Nanobody variants directed at the Clostridium regulator YhcF

The nanobody covered a mostly helical surface of YhcF, a GntR-family transcriptional regulator from Clostridium. Nonpolar side chains there lay among many acidic and basic ones.

Target sequence: MNLELKNFEFNDKESIYLQIIELIKKSIALGELKSGDKLPSVREMSTALGVNPNTLQRAYGELERLGITYTKRGMGSFVNETDDSADSLKEDMVYDIARKFLKEMKSMGIEKREAIKIIKELEEE

Starting nanobody: QVQLQESGGGLVQAGGSLRLSCAASGFPQHFTLYGWYRQAPGKEREFVAWINGVGVTKYADSVKGRFTISRDNAKNTVYLQMNSLKPEDTAVYYCARYYYSSVYEDDYWGQGTQVTVSS

Predicted starting complex, target first:
Amino acid sequence: MNLELKNFEFNDKESIYLQIIELIKKSIALGELKSGDKLPSVREMSTALGVNPNTLQRAYGELERLGITYTKRGMGSFVNETDDSADSLKEDMVYDIARKFLKEMKSMGIEKREAIKIIKELEEE
Amino acid sequence: QVQLQESGGGLVQAGGSLRLSCAASGFPQHFTLYGWYRQAPGKEREFVAWINGVGVTKYADSVKGRFTISRDNAKNTVYLQMNSLKPEDTAVYYCARYYYSSVYEDDYWGQGTQVTVSS
Repeated sequence: MNLELKNFEFNDKESIYLQIIELIKKSIALGELKSGDKLPSVREMSTALGVNPNTLQRAYGELERLGITYTKRGMGSFVNETDDSADSLKEDMVYDIARKFLKEMKSMGIEKREAIKIIKELEEE
Repeated sequence: QVQLQESGGGLVQAGGSLRLSCAASGFPQHFTLYGWYRQAPGKEREFVAWINGVGVTKYADSVKGRFTISRDNAKNTVYLQMNSLKPEDTAVYYCARYYYSSVYEDDYWGQGTQVTVSS
């Protein structure tokens, strides 16, 4: 188990179960959880994160419904075994970041064309 | 911006078949869920079927064995094959797309397509 759970901090702006979903999605996208790996049990994760087991059950249920994980009865939850799951998930997450950026820029009155111009003017350090 | 466009509805006699299509535009999202819902006049919208990004499906009991949901990820299109149609299947059928992110949940709905099954 390579999740860095002891260093993880929840923010208070988003629901806890969504942040758990994102943590697991990121771990898969970065290769820390691999195809076919077993997720920590609800009990293990509850203890590690200090989160109500019902919230974790909700998060695990949504991951399964989306097809990111699957459940073996009596065995627990596992990362789905599609060959390119990590790359596919990373692409989804990268598009989510870009979509959020554009939404926030639009709320400031900045349309996509200008937002792209701003990005081109920035230097990467 | 996601847009969902349903097509394929119409009038059909009981026992017949129809195939509904839902074309999605917008961001490519591999781990998203598509569903079909229906609403008959004077009734609440009810679940019909969903399919996720890896092809796992679920059906309402009332349509199981008669309806089949499928998706073509290359075309960003979801289908509902409806066989052995009954007058009780008469409704407006809506396509929906559902996705979770760390900052929000997104639901997108089409405008619906009418299916009418005559006796």

Each chain is numbered sequentially, not by an antibody scheme. However plausible they seem, all structures and binding effects described here were computed rather than measured. Each round began from the best design so far, called the parent sequence.

Round 1 put valine in place of Tyr100 and leucine in place of Val103, both in the binder's CDR3 loop. Tyr100 had touched target Leu18 and Leu66 and hydrogen-bonded to Glu62; Val103 had met target Lys100. With these swaps, the binder was predicted to bind more avidly, and both were kept. Val100 lay against target Ile21 and Leu66, while Leu103 added target Asp96 and Ile97. Binder Tyr98 now engaged target Glu62 and Leu66, perhaps using room freed by the smaller valine.

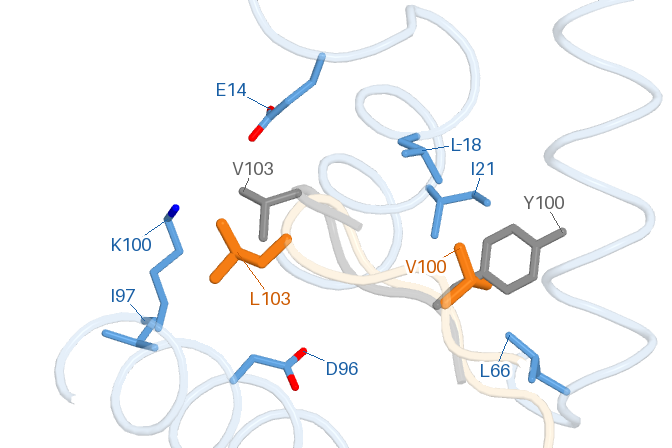
Valine at 100 and leucine at 103 (orange, old side chains gray) near target Ile21, Leu66, Asp96 and Lys100 (blue). Only one of the repeated predictions is pictured each time, with dashes for its possible hydrogen bonds; some don't hold up in repeat predictions, and the text doesn't count them.

Round 2 tried phenylalanine in place of Leu103 and glycine in place of Tyr104. Both old residues had touched target Asp96 and Lys100, and the tyrosine also Arg99. The complex was expected to form about as readily, so the parent sequence stood. Phe103 retained leucine's partners. Gly104 gave up tyrosine's, a loss possibly offset by a new salt bridge between binder Glu105 and target Arg58.

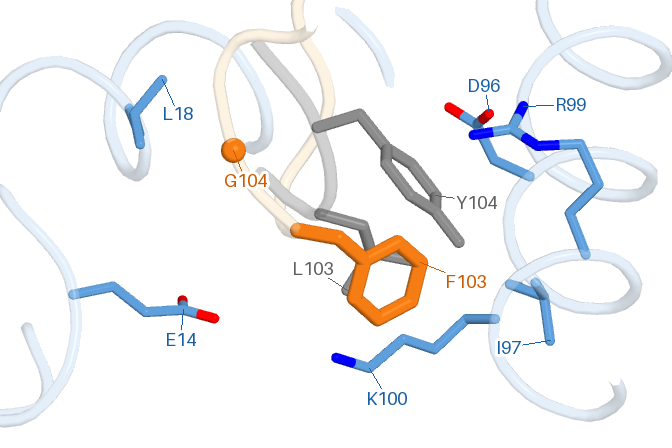
Phenylalanine at 103 and glycine at 104, with target Asp96, Ile97, Arg99 and Lys100.

Round 3 introduced tryptophan in place of both His30 (CDR1) and Tyr99 (CDR3), which had hydrogen-bonded to target Glu91 and Asp96, respectively. The computed effect on binding was detrimental. Trp99 preserved its bond, but Trp30 lost target Glu91, and binder Gln29 and Ser101 stopped bonding to target Asp96. The bulky rings may have disturbed this polar network.

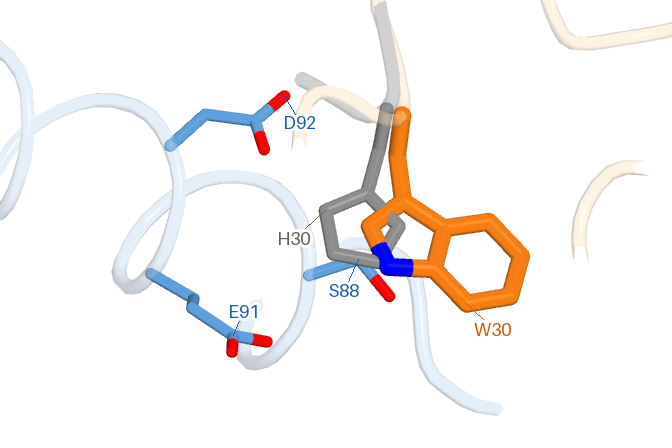
Tryptophan in place of His30, beside target Ser88, Glu91 and Asp92.

Round 4 set alanine in place of Gly53, a CDR2 residue that grazed target Leu66. The variant bound better, by prediction, and became the parent sequence. Alanine itself made hardly more contact, but neighboring Asn52 gained a hydrogen bond to the backbone of target Glu64. Being less flexible than glycine, alanine may have steadied the loop.

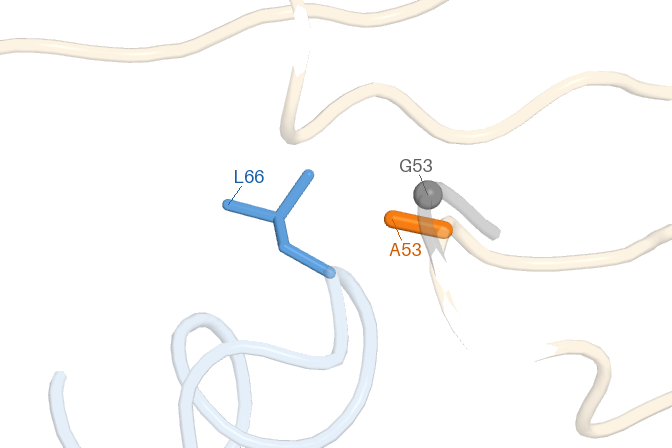
Alanine in place of Gly53, near target Leu66.

Round 5 brought asparagine in place of Tyr98 and arginine in place of Ser101, both in CDR3. Tyr98 had hydrogen-bonded to target Glu62 and rested on Arg65 and Leu66; Ser101 had bonded to target Asp96. This binder was predicted to underperform the parent sequence. Asn98 scarcely reached the target, and Arg101 approached target Arg99, so lost packing and charge repulsion could both have contributed.

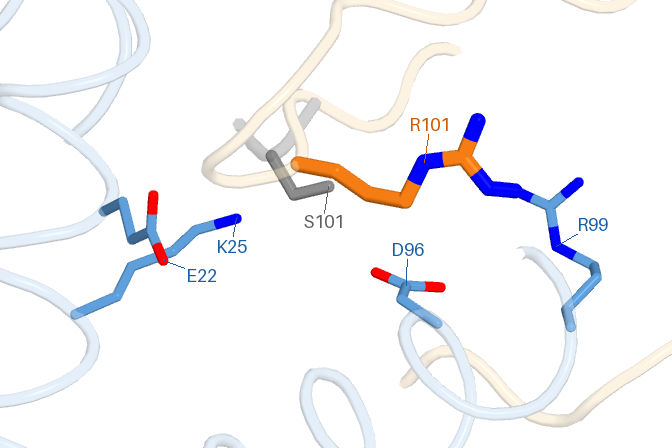
Arginine in place of Ser101, among target Glu22, Lys25, Asp96 and Arg99.

Round 6 put phenylalanine in place of Gln29 and tryptophan in place of Phe31, in CDR1. Gln29 had only brushed the target, whereas Phe31 had nestled against target Gly67, Ile68, Ser85, Ser88 and Leu89. With these swaps, the modelled binder bound much as before, and neither was kept. Trp31 occupied the same site, and Phe29 spread over target Asp92, Tyr95, Asp96 and Arg99. Binder Phe27 and Pro28 lost contacts, perhaps cancelling the gain.

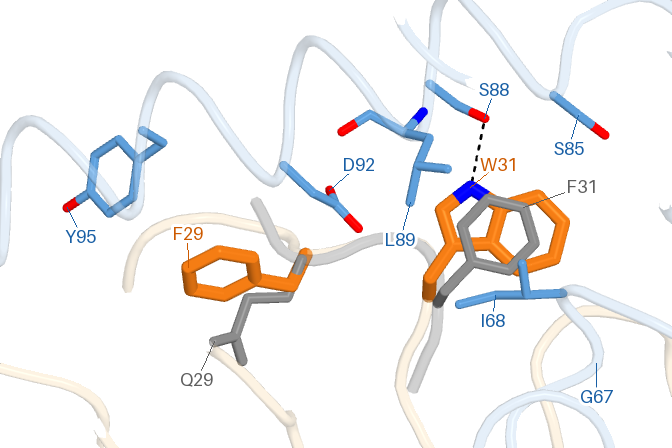
Phenylalanine at 29 and tryptophan at 31, with target Ile68, Ser88, Leu89 and Tyr95.

Round 7 tested threonine in place of Phe31, at that same site, and histidine in place of Tyr104, which had hydrogen-bonded to the backbone of target Arg99 and Lys100. The complex was expected to form far less readily. Thr31 added a bond to target Asp92 but packed only against Leu89, and His104 lost tyrosine's partners. Since round 2 had tolerated losing Tyr104, the missing Phe31 ring was the likelier cause.

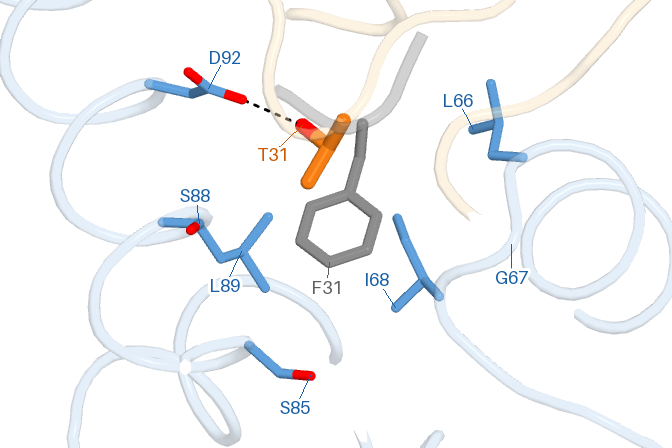
Threonine in place of Phe31, with target Gly67, Ile68, Leu89 and Asp92.

Round 8 combined serine in place of His30 with glycine in place of Tyr104. The histidine had touched target Ser88, Glu91 and Asp92, and the tyrosine target Asp96, Arg99 and Lys100. The predicted effect on binding was roughly neutral, leaving the parent sequence unchanged. Ser30 held only its backbone bond to target Asp92, and Gly104 made little contact. Binder Gln29 possibly compensated by engaging target Asp92, Tyr95 and Asp96.

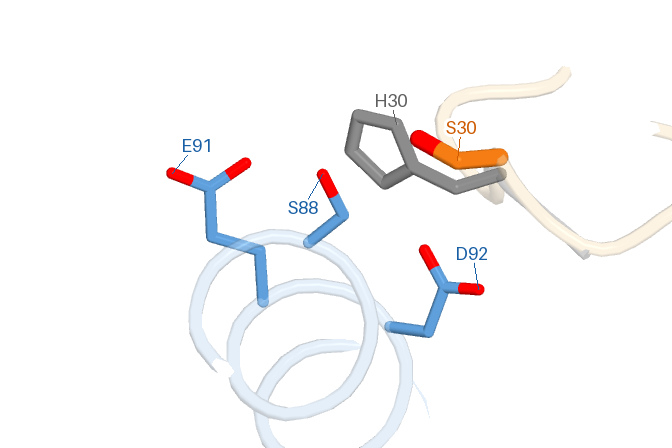
Serine in place of His30, beside target Ser88, Glu91 and Asp92.

Round 9 paired glycine in place of Tyr104 with glutamate in place of Asp106. Both old CDR3 residues had met target Arg99, the aspartate through a salt bridge. The variant was computed to bind better and was carried forward. Glu106 maintained the bridge, Leu103 reached target Arg99, and binder Glu105 paired with target Arg58. Gly104 had brought no net gain in other pairings, so the longer acid, or the combination, probably mattered.

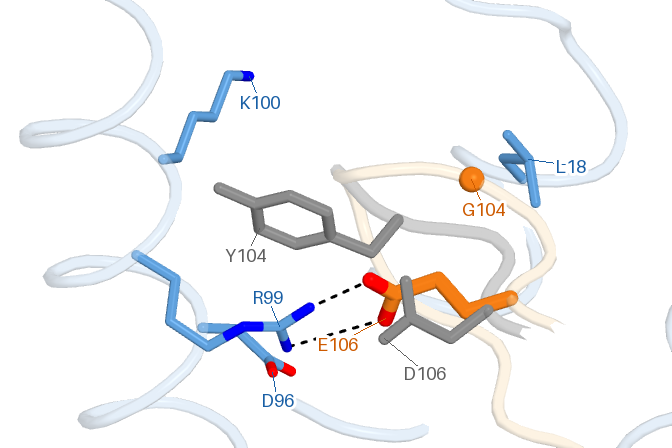
Glycine at 104 and glutamate at 106, with target Leu18, Asp96, Arg99 and Lys100.

Round 10 used threonine in place of Phe27 and arginine in place of Ser101. Phe27, in CDR1, had leaned on target Tyr95 and Arg99, and Ser101 on target Asp96. In predicted binding, this design fell short of the parent sequence. Thr27 hydrogen-bonded to target Arg99, but Arg101 again sat near that positive charge, and binder Tyr99 lost target Asp96. Repulsion was a plausible cause, though the lost ring could also have counted.

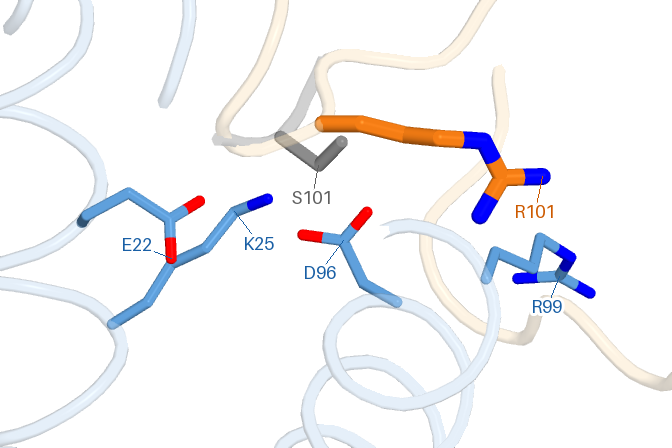
Arginine at 101, with target Glu22, Lys25, Asp96 and Arg99.

Round 11 put tyrosine in place of Val100, whose side chain had touched target Leu66. With this swap, the binder was expected to bind less avidly. Tyrosine added target Tyr17, Leu18 and Glu62, yet binder Tyr98 lost its packing against that glutamate. As round 1 had suggested, the two tyrosines may have competed for space.

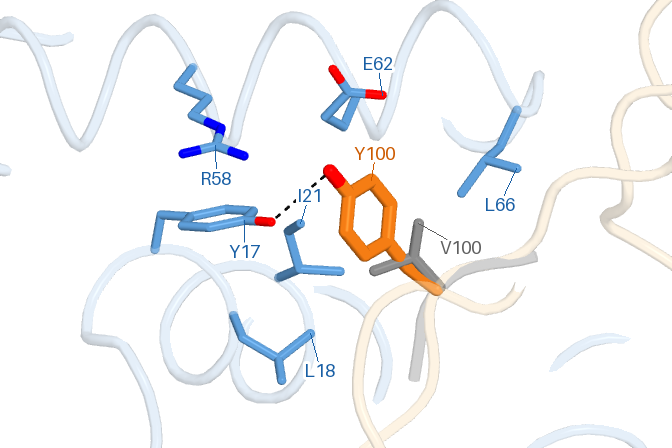
Tyrosine in place of Val100, among target Tyr17, Leu18, Glu62 and Leu66.

Round 12 introduced tryptophan in place of both Tyr98 and Glu106. The tyrosine had covered target Glu62, Arg65 and Leu66, and the glutamate had paired with target Arg99. Upon these swaps, the complex was predicted to form far less readily. Trp98 held only target Glu62, and Trp106 found no stable partner. The lost salt bridge and reduced packing probably shared responsibility.

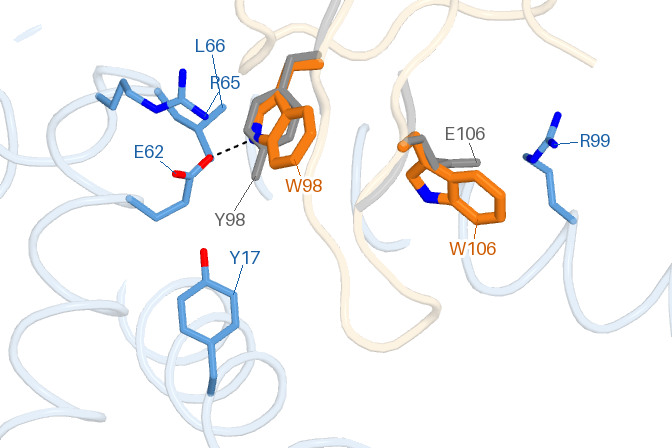
Tryptophans at 98 and 106, with target Glu62, Arg65, Leu66 and Arg99.

Round 13 tried tyrosine in place of Phe27, which lay against target Tyr95 and Arg99. The computed effect on binding was about neutral, and phenylalanine stayed. Tyrosine kept both contacts and added a hydrogen bond to target Arg99, perhaps worth little more than the bonds to water it would replace.

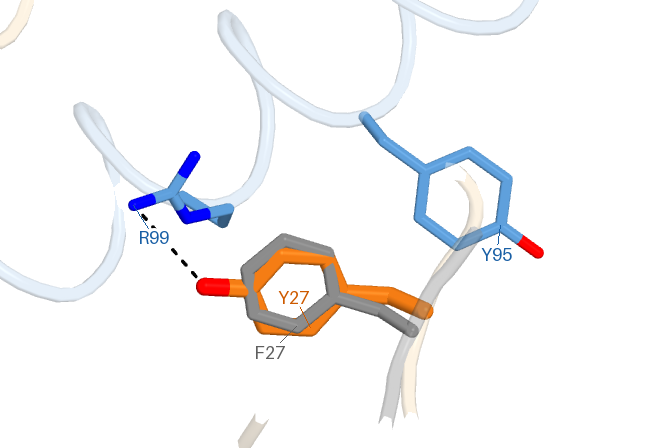
Tyrosine in place of Phe27, beside target Tyr95 and Arg99.

Round 14 set methionine in place of Pro28 and glycine in place of Ser101, which had touched target Tyr95 and Asp96, respectively. The variant bound about equally, by prediction, and was not adopted. Met28 kept proline's partner, Gly101 made only glancing contacts, and binder Ser102 let go of target Glu22. The serine side chain at 101 thus seemed dispensable.

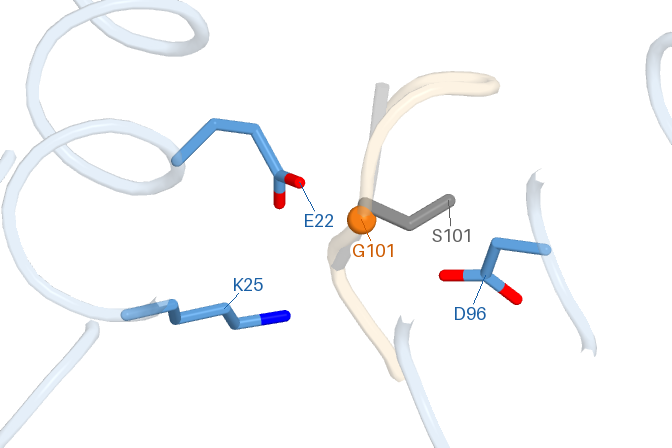
Glycine in place of Ser101, with target Glu22, Lys25 and Asp96.

Round 15 combined threonine in place of Pro28, next to target Tyr95, with isoleucine in place of Val100, next to target Leu66. This binder roughly matched the parent sequence in predicted binding and did not replace it. Both contacts persisted, and Ile100 also reached target Tyr17, Leu18 and Ile21. Either branched aliphatic residue apparently fitted without disturbing binder Tyr98.

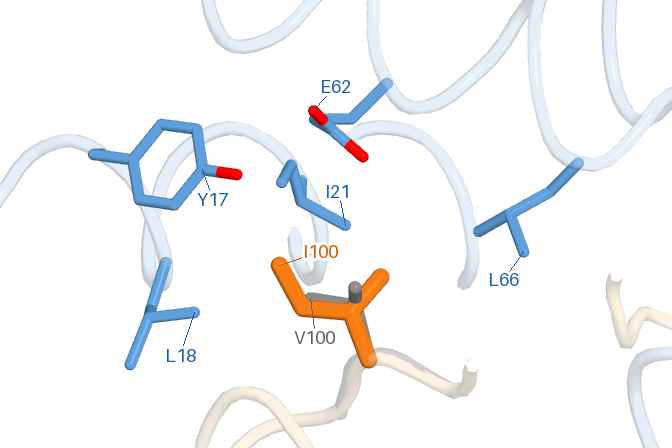
Isoleucine in place of Val100, among target Tyr17, Leu18, Ile21 and Leu66.

Round 16 put tryptophan in place of Leu33 (CDR1) and asparagine in place of Tyr98. Both old residues had touched target Arg65, and the tyrosine also Glu62 and Leu66. With these swaps, the modelled binder bound less avidly. Trp33 added target Leu66, but Asn98 made little contact, and binder Asn52 lost its bond to the backbone of target Arg65. Crowding at 33 and the missing ring at 98 were both possible causes.

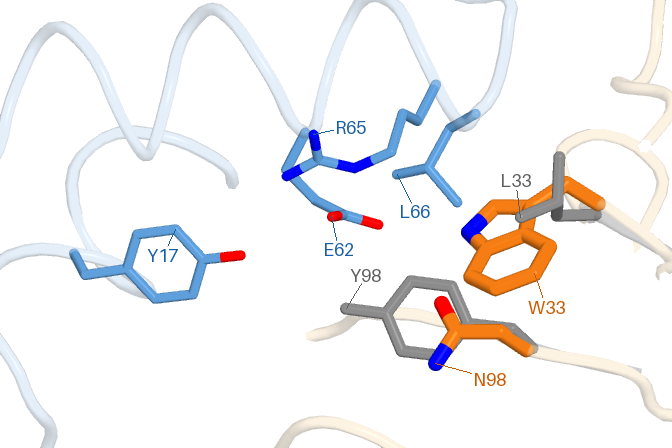
Tryptophan at 33 and asparagine at 98, with target Glu62, Arg65 and Leu66.

The best design overall came from round 9 and was predicted to bind far better than the start, through a confidently modelled interface. It carried Ala53, Val100, Leu103, Gly104 and Glu106.

Final nanobody: QVQLQESGGGLVQAGGSLRLSCAASGFPQHFTLYGWYRQAPGKEREFVAWINAVGVTKYADSVKGRFTISRDNAKNTVYLQMNSLKPEDTAVYYCARYYVSSLGEEDYWGQGTQVTVSS

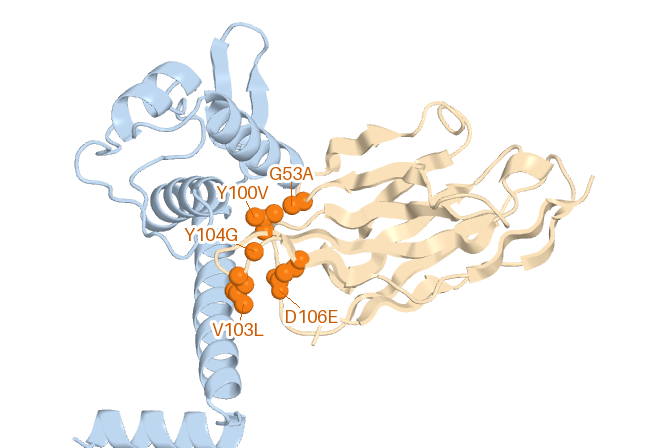
The final complex, with the target pale blue, the binder pale orange and side chains differing from the start as orange spheres.

In CDR1, the predictions favored an aromatic residue at 31 against target Gly67, Ile68 and Leu89, and accepted phenylalanine or tyrosine at 27 against target Tyr95 and Arg99. His30 supplied a hydrogen bond to target Glu91, while position 28 appeared permissive. In CDR2 they preferred alanine to glycine at 53, beside the Asn52 that bonded to the target backbone.

In CDR3, the predictions favored tyrosine at 98 across target Glu62, Arg65 and Leu66, with valine or isoleucine nearby at 100. They also favored a sizeable nonpolar residue at 103 and acidic residues at 105 and 106 facing target Arg58 and Arg99. They argued against tyrosine at 100 and, on the evidence of paired swaps only, against threonine at 31, arginine at 101, asparagine or tryptophan at 98, tryptophan at 106, and tryptophans at both 30 and 99. Larger side chains tended not to help when their new contacts came at the expense of their neighbors' contacts.